A phenylalanine projected from a helix of the target, a PAS domain S-box protein from a Bacteroidota bacterium, and the starting minibinder gathered aromatic and aliphatic side chains around it. From that helix, the site continued across a loop and onto several strands.

Target sequence: MDLEILKIKLAESQKKQKELESQVEELSDFIENASLPLHWVNGSGIIIWANKVELDFLGYSKEEYVGKHISNFHADKNIIEDIMTRLIKKETLKNYPAKLKCKNGKIKPVLINSNVFWKEDKFIHTRCFTRDISELQKLEERKVEQILALENKNRALKLENASLKQDLNFIKNN

Starting binder, 63 residues: SRERLRELKEQAEGFSLENLPEFRELYREAYEEYGIDPDFDDEAYDIFVDVLFLLAEALERSR

Predicted complex (target, then binder):
Amino acid sequence: MDLEILKIKLAESQKKQKELESQVEELSDFIENASLPLHWVNGSGIIIWANKVELDFLGYSKEEYVGKHISNFHADKNIIEDIMTRLIKKETLKNYPAKLKCKNGKIKPVLINSNVFWKEDKFIHTRCFTRDISELQKLEERKVEQILALENKNRALKLENASLKQDLNFIKNN
Amino acid sequence: SRERLRELKEQAEGFSLENLPEFRELYREAYEEYGIDPDFDDEAYDIFVDVLFLLAEALERSR
């Protein structure tokens, strides 16, 4: 084969390789910066992948999170044990309440959605996404505070009404 | 309509890197039409989640 032909074929192969590498980078960027925090856990409970949204949500670097056991990041070990038990039994979790530990020490209330990717009856990894309900929980707390304040005001008004009725009866009878 | 969401999921299931630009546009159009809010549209939300996981798995196969 002519040396010049081999040089052309090598250049074409290298161009195709760089194009494929660019396409993989674009797909990776798309997933890493998707609108949802995503992660995978293997059958031993080890986090094997997480997108950037997940890492930013909790405040960990990839090295601090991937390769670690998922229970390290749950506030309640009974909850994560129940989650893993259900997933091993092939249950799908939808909006399962949990509390996750952030690096900064905050505990975030979340809803966990997860199922398992099985291949030939082997547990390969979970497919987990997390819905932050911190703002919803704050709204509910404010509503509870407003209800309690209204109940206290109503109780105070009922006491005032009873006192005024008592005063009115005293005036009428005297 | 739901047809765009079903097309999105079908293309994710048969996803290839050559189709990424067309897929991103389809995803963007579906996202603008339906959004990601399970309290508003639970079916759309589930489809977007499934799509993202299918793409993540495709990425792992490409590495």

All structures and outcomes described here were computed predictions, and none was measured in an experiment. Each design made swaps in the binder's parent sequence, meaning the best one so far.

## Design 1: Phe15Val + Leu52Ile + Ser62Tyr

Binder Phe15, in a loop, touched target Leu27. On binder helix 3, Leu52 lay against target Ala34, Leu36 and Leu38, while Ser62 grazed target Val24. The design scored below the parent sequence. Val15 had no steady partner and Ile52 kept only target Leu38, losses that may have outweighed Tyr62 reaching target Leu20 and Val24.

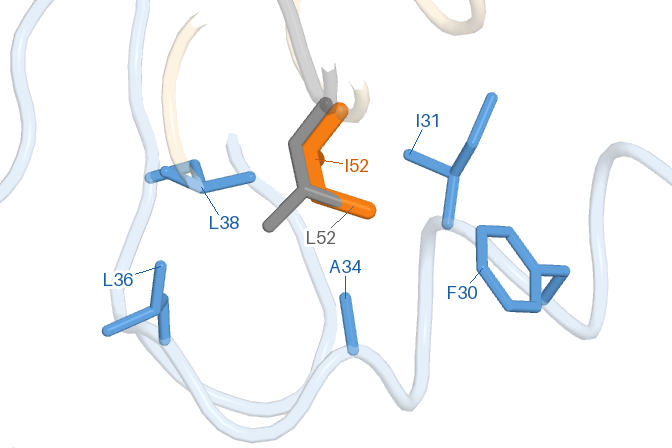
Leu52Ile is shown with the old side chain gray, the new one orange, and target Phe30, Ile31, Ala34, Leu36 and Leu38 blue. Each close-up shows one of several predicted models, with close polar atoms joined by dashes; the text counts only contacts that most of the models share.

## Design 2: Glu57Asp

Binder Glu57, on helix 3, rested on target Trp40 and formed a salt bridge with target Arg127. Shortening it proved superior by the score, and the swap was kept. Asp57 left the tryptophan but held the bridge. The shorter acid may have let the helix settle differently, since binder Leu52 now reached target Phe129.

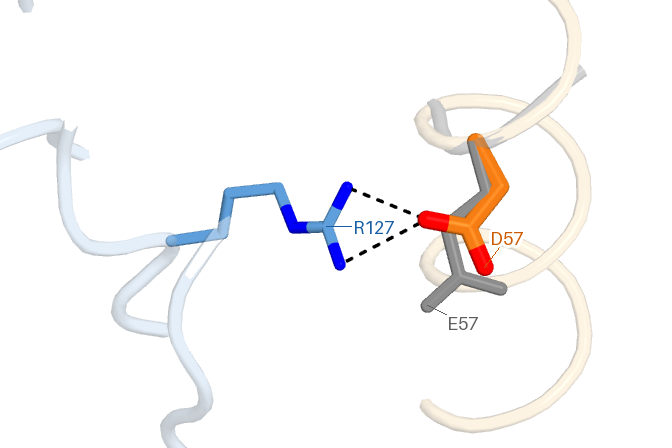
Glu57Asp is shown beside target Arg127, with the old binder laid onto the new pose.

## Design 3: Glu18Asp

Binder loop residue Glu18 only brushed target Gln23. The design scored level with the parent sequence, which stayed. Asp18 hydrogen-bonded to that glutamine, but binder Phe15 left target Leu27, so gains and losses perhaps cancelled.

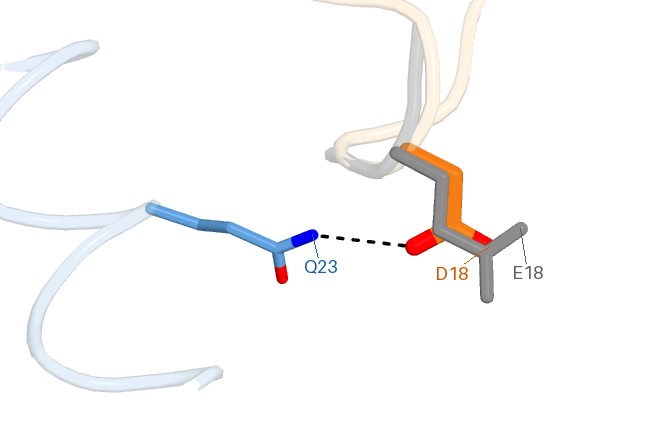
Glu18Asp appears beside target Gln23.

## Design 4: Leu20Ile + Leu52Lys + Asp57His

Binder Leu20, on helix 2, touched target Glu26 and Leu27; Leu52 met target Ala34, Leu36 and Phe129; and Asp57 paired with target Arg127. This combination scored far below the parent sequence, and the binder could not be placed reliably. Putting a charge into a nonpolar patch and removing the arginine's acidic partner were both plausible causes.

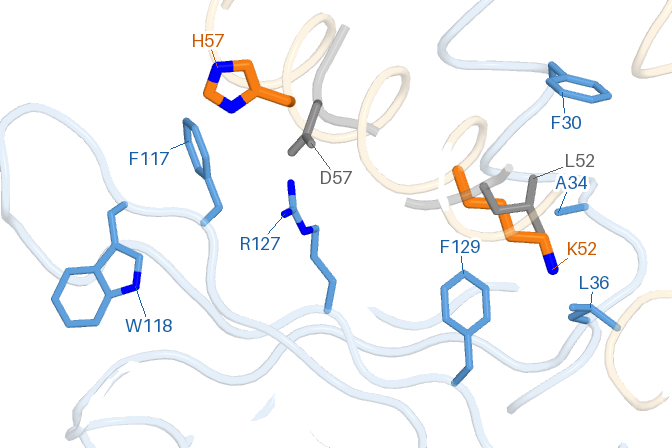
Leu52Lys + Asp57His is laid onto the earlier pose, near target Ala34, Leu36, Arg127 and Phe129.

## Design 5: Glu18Asp + Ile36Ala + Glu60Asp

In the binder's loops, Glu18 grazed target Gln23 and Ile36 had no steady partner. Glu60, on binder helix 3, touched target Phe117, hydrogen-bonded to target His125 and paired with target Arg127. The design scored above the parent sequence and replaced it.

Asp18 gained its hydrogen bond to the glutamine, Ala36 stayed out of contact, and Asp60 kept the same partners. A shorter acid may hold those partners while giving up less flexibility. Glu18Asp alone had been neutral, but no single swap could be credited.

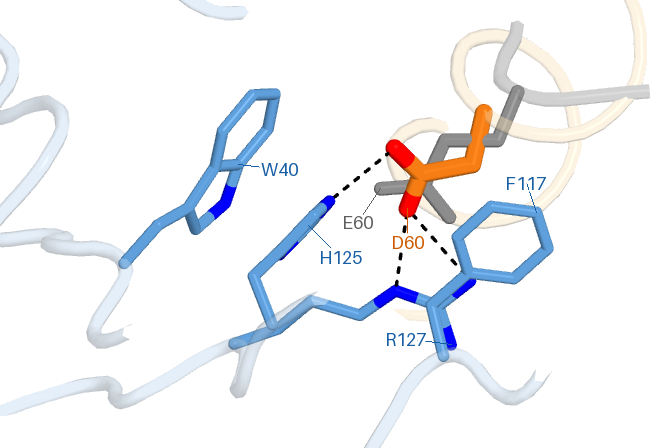
Glu60Asp is shown among target Trp40, Phe117, His125 and Arg127.

## Design 6: Ala56Glu

Binder Ala56, on helix 3, sat against target Arg127. By the score, glutamate was inferior. It reached target Ile31, Leu38 and Phe129 as well as the arginine, but pushing a carboxylate among nonpolar groups probably cost more in lost hydration than the added contact repaid.

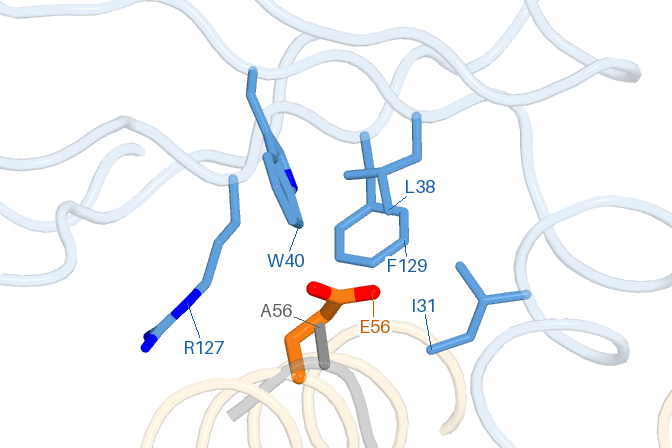
Ala56Glu is drawn with target Ile31, Leu38, Trp40, Arg127 and Phe129.

## Design 7: Asp39Ser

Binder Asp39, in a loop, had no lasting target contact. The score hardly moved, and serine was not adopted. Ser39 made a backbone hydrogen bond with target Arg131, while binder Asp50 lost a salt bridge to target Lys94, possibly an even trade.

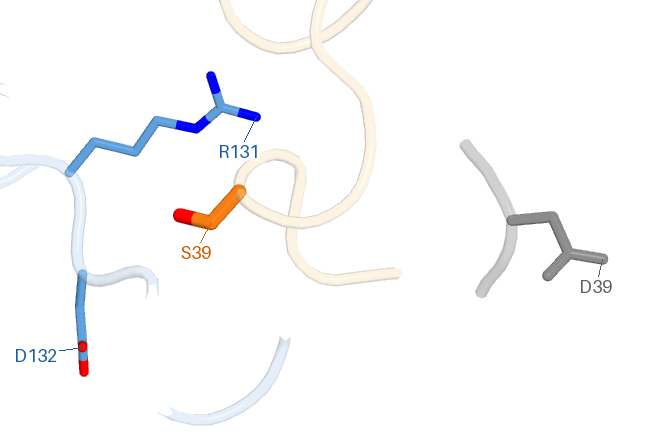
Asp39Ser appears near target Arg131 and Asp132, with the old binder laid onto the new pose.

## Design 8: Pro21Ser

On binder helix 2, Pro21 scarcely reached target Glu26. This design scored about the same as the parent sequence and was set aside. Ser21 hydrogen-bonded to the glutamate, a bond that may have added little because water competes for both groups.

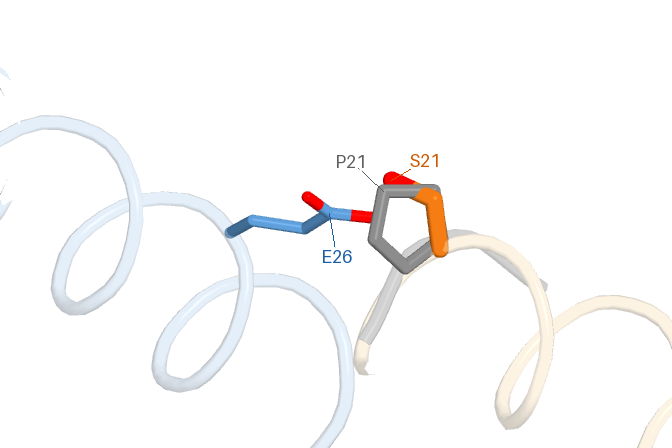
Pro21Ser is shown next to target Glu26.

## Design 9: Leu17Met

Binder loop residue Leu17 leaned on target Gln23 and made a backbone hydrogen bond to it. Methionine scored on a par with leucine, so the parent sequence stood. Met17 lost the bond but added contact with target Leu27, suggesting that either nonpolar chain could serve.

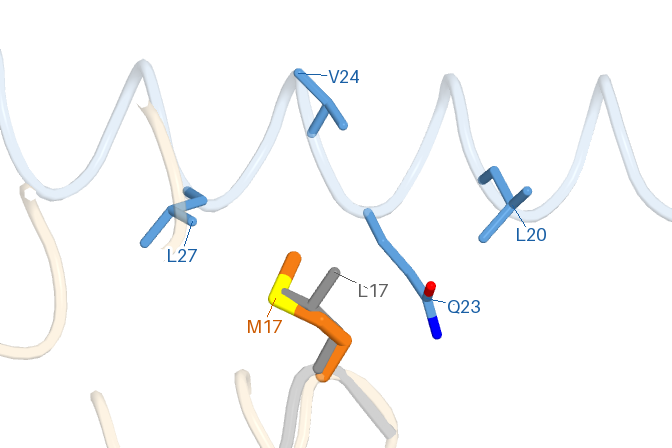
Leu17Met is drawn with target Leu20, Gln23, Val24 and Leu27.

## Design 10: Asp46Asn

Binder Asp46, on helix 3, formed a salt bridge with target Lys94. Removing its charge left the score essentially unchanged, and the swap was not kept. Asn46 merely grazed target Asn95, so this bridge seemed dispensable.

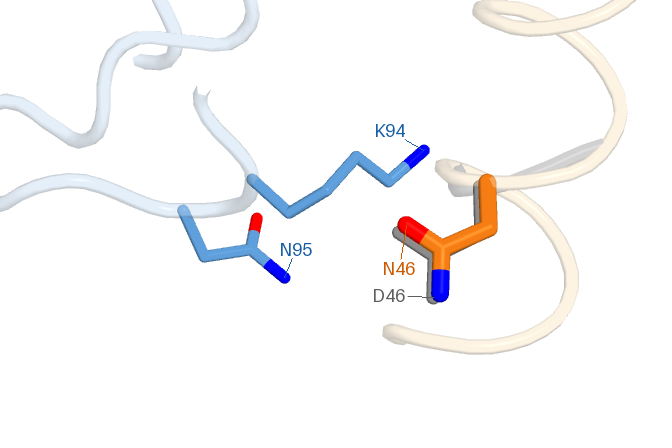
Asp46Asn appears with target Lys94 and Asn95.

## Design 11: Tyr31His + Leu55His + Asp60Glu

Binder Tyr31, on helix 2, touched target Ser35. On binder helix 3, Leu55 covered target Leu27 and Phe30, and Asp60 engaged target Phe117, His125 and Arg127. The result was far inferior by the score, with no dependable binding arrangement. Glu60 had served in earlier parent sequences, so suspicion fell on the histidines, which replaced a larger ring and a nonpolar contact.

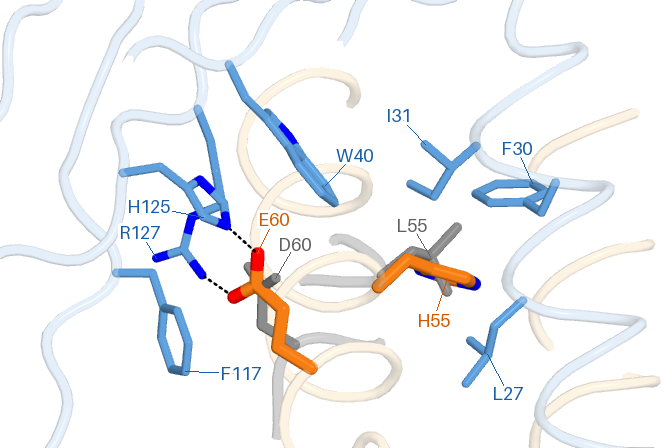
Leu55His + Asp60Glu is shown with target Leu27, Phe30, Phe117, His125 and Arg127.

## Design 12: Tyr45Gln

Binder Tyr45, on helix 3, lay against target Leu36 and Arg131. The design roughly tied the parent sequence on score and did not replace it. Gln45 kept only the arginine contact; a new hydrogen bond from binder Asp46 to target Asn95 may have helped compensate.

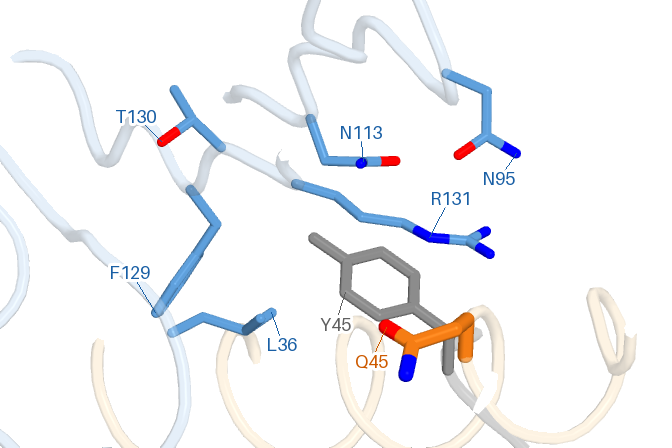
Tyr45Gln is drawn near target Leu36, Asn95, Phe129 and Arg131.

## Design 13: Leu17Met + Asp18Tyr + Leu20Lys

Binder Leu17 and Asp18 both hydrogen-bonded to target Gln23, while binder Leu20 rested on target Glu26 and Leu27. Together the swaps scored far below the parent sequence. None of the new residues held a steady target contact. Since Leu17Met alone had been tolerated, the bulky tyrosine, the charged lysine or the combination probably dislodged this stretch.

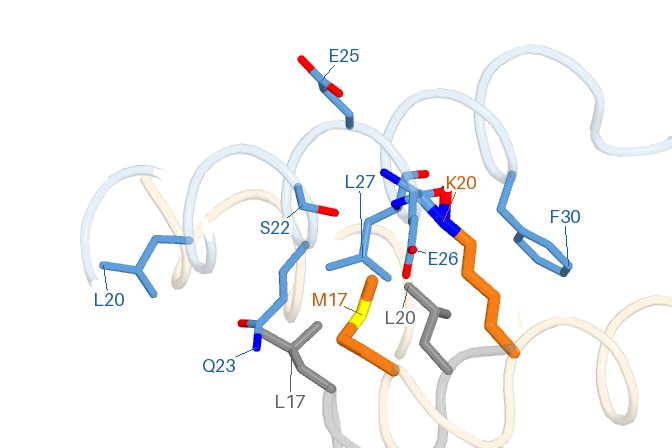
Leu17Met + Leu20Lys appears with target Gln23, Glu26, Leu27 and Phe30.

## Design 14: Arg24Asn + Asp42Gln + Arg61Tyr

Binder Arg24, on helix 2, lay on target Phe30 and formed a salt bridge with target Asp29. On binder helix 3, Asp42 paired with target Arg131 and Arg61 skimmed target Phe117. The score fell far below that of the parent sequence.

Asn24 still touched target Phe30, Gln42 hydrogen-bonded to target Asn95 and Arg131, and Tyr61 settled on target Phe117. Both salt bridges were gone, a likely cost, although the swaps were not tested separately.

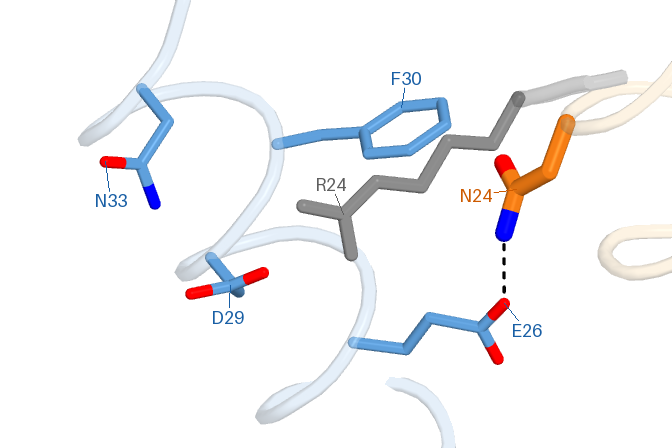
Arg24Asn is shown with target Glu26, Asp29, Phe30 and Asn33.

## Design 15: Leu20Ile + Pro21Ser + Phe48Ile

Binder Leu20 contacted target Glu26 and Leu27, Pro21 brushed target Glu26, and Phe48, on helix 3, hardly reached target Leu36. This design was superior by the score and became the parent sequence.

Ile20 added target Gln23, Ser21 hydrogen-bonded to target Glu26, and Ile48 fitted against target Leu36. Binder Phe15 and Leu17 also regained target Leu27. With Pro21Ser neutral alone, a better fit of one or both isoleucines was a reasonable inference.

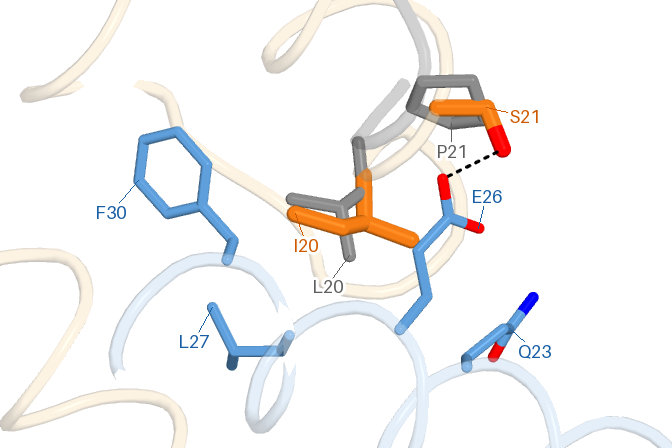
Leu20Ile + Pro21Ser is drawn beside target Gln23, Glu26, Leu27 and Phe30.

## Design 16: Leu17Met + Phe40Ala + Leu52Ile

Binder Leu17 touched target Gln23, Val24 and Leu27, and binder loop residue Phe40 covered target Glu135 and Leu136. Binder Leu52 nestled among target Phe30, Ala34, Leu36 and Phe129. The design scored far below the parent sequence. Met17 and Ala40 lost steady contact, and Ile52 retained only target Phe129. Packing thinned in separate regions, any of which might have mattered.

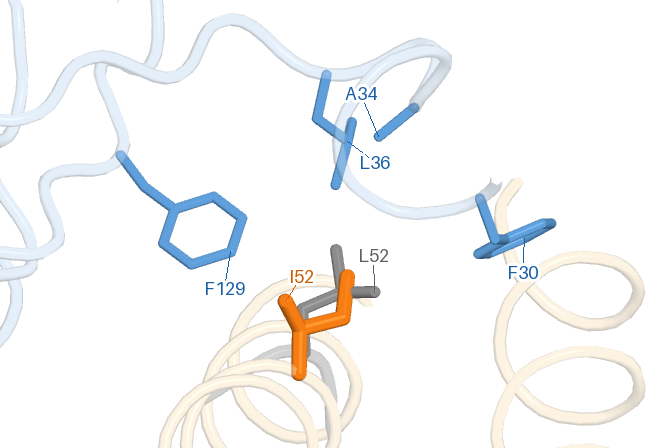
Leu52Ile appears among target Phe30, Ala34, Leu36 and Phe129.

## Design 17: Leu52Arg + Phe53Tyr + Leu59Ala

Along binder helix 3, Leu52 filled its nonpolar patch; Phe53 lay across target Asn113, Ser114, Asn115, Arg127 and Phe129; and Leu59 met target Leu27, Ser28 and Ile31. By the score, the design was greatly inferior. No trustworthy placement emerged, so contacts could not distinguish the effects of an added charge, an added hydroxyl and a shortened side chain.

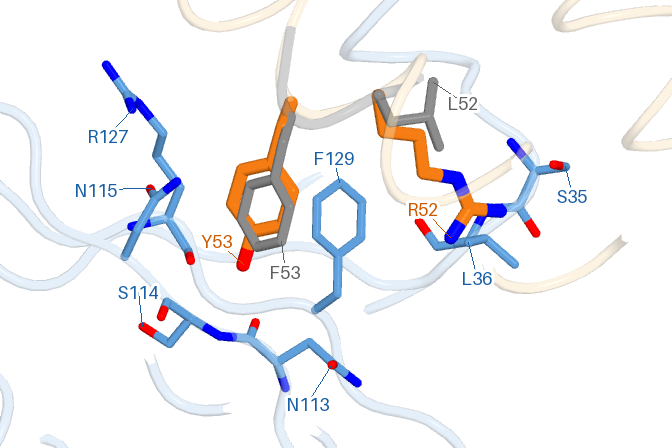
Leu52Arg + Phe53Tyr is laid onto the earlier pose, near target Leu36, Asn113, Arg127 and Phe129.

## Design 18: Leu52Arg

Here binder Leu52, surrounded by target Phe30, Ala34, Leu36 and Phe129, changed alone. That swap scored far below the parent sequence. Arg52 kept only target Leu36 and Phe129, and the binder shifted, losing contacts elsewhere. The patch apparently could not accommodate a long, charged chain, consistent with the lysine in design 4.

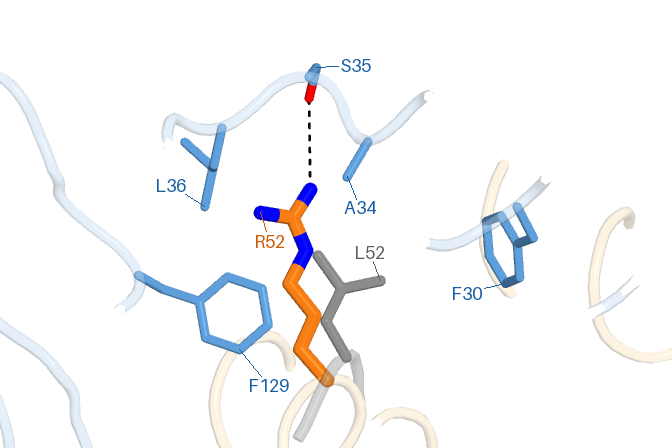
Leu52Arg is shown with target Phe30, Ala34, Ser35, Leu36 and Phe129.

## Design 19: Tyr31Asn

Binder Tyr31 rested against Ser35 in a target loop. Asparagine was far inferior by the score. Asn31 hydrogen-bonded to the serine, yet binder Phe15, Leu17 and Ile20 lost contacts along the target helix. The large ring may have supported the binder's orientation, which would also fit the result with histidine in design 11.

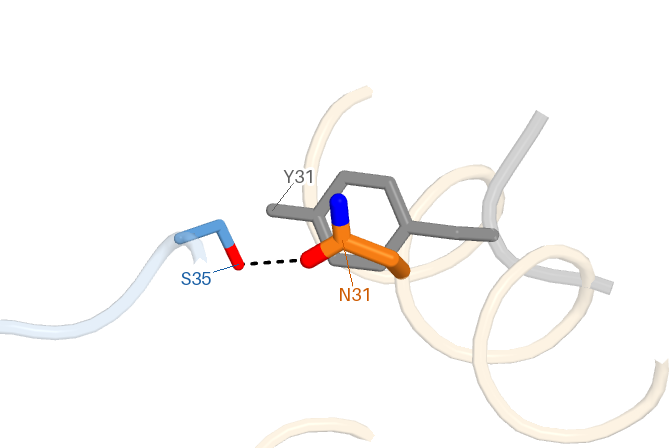
Tyr31Asn appears beside target Ser35.

## The final design and what the predictions favored

Design 15 was the best overall and scored far above the start, with a confidently predicted interface. It carried Glu18Asp + Leu20Ile + Pro21Ser + Ile36Ala + Phe48Ile + Glu57Asp + Glu60Asp.

Final sequence: SRERLRELKEQAEGFSLDNISEFRELYREAYEEYGADPDFDDEAYDIIVDVLFLLADALDRSR

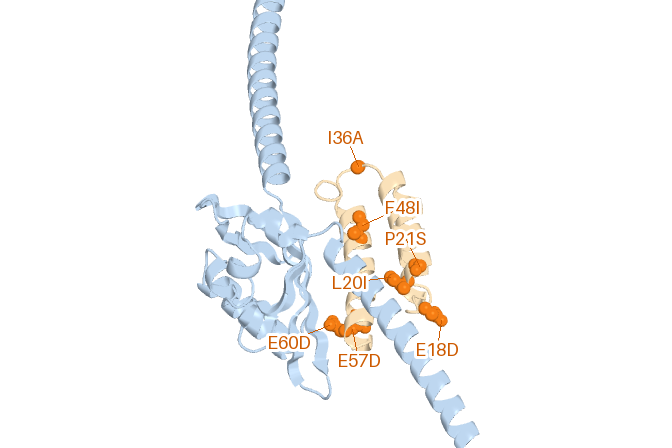
The final complex is shown with the target pale blue, the binder pale orange, and side chains that differ from the start as orange spheres.

The predictions favored a nonpolar centre, most clearly leucine at binder position 52 against target Phe30, Ala34, Leu36 and Phe129. Around it, binder Ile48 met target Leu36, Phe53 covered the target's strands, and binder Phe15, Leu17, Ile20, Leu55 and Leu59 lined the target helix around its Leu27. Tyrosine was preferred at binder position 31. Binder Phe40 may also have mattered, though, like several of these residues, it changed only alongside others.

Around that centre, the favored design placed short acids at binder positions 57 and 60 beside target Arg127. It also kept binder Arg24 opposite target Asp29 and binder Asp42 opposite target Arg131. Binder positions 18, 21, 39, 45 and 46 each tolerated a polar swap on its own.

The predictions argued against a long positive side chain at binder position 52, a glutamate in place of the small Ala56, and a small polar replacement for Tyr31. Even isoleucine at 52 was suspect, since it lost packing in both combinations that contained it.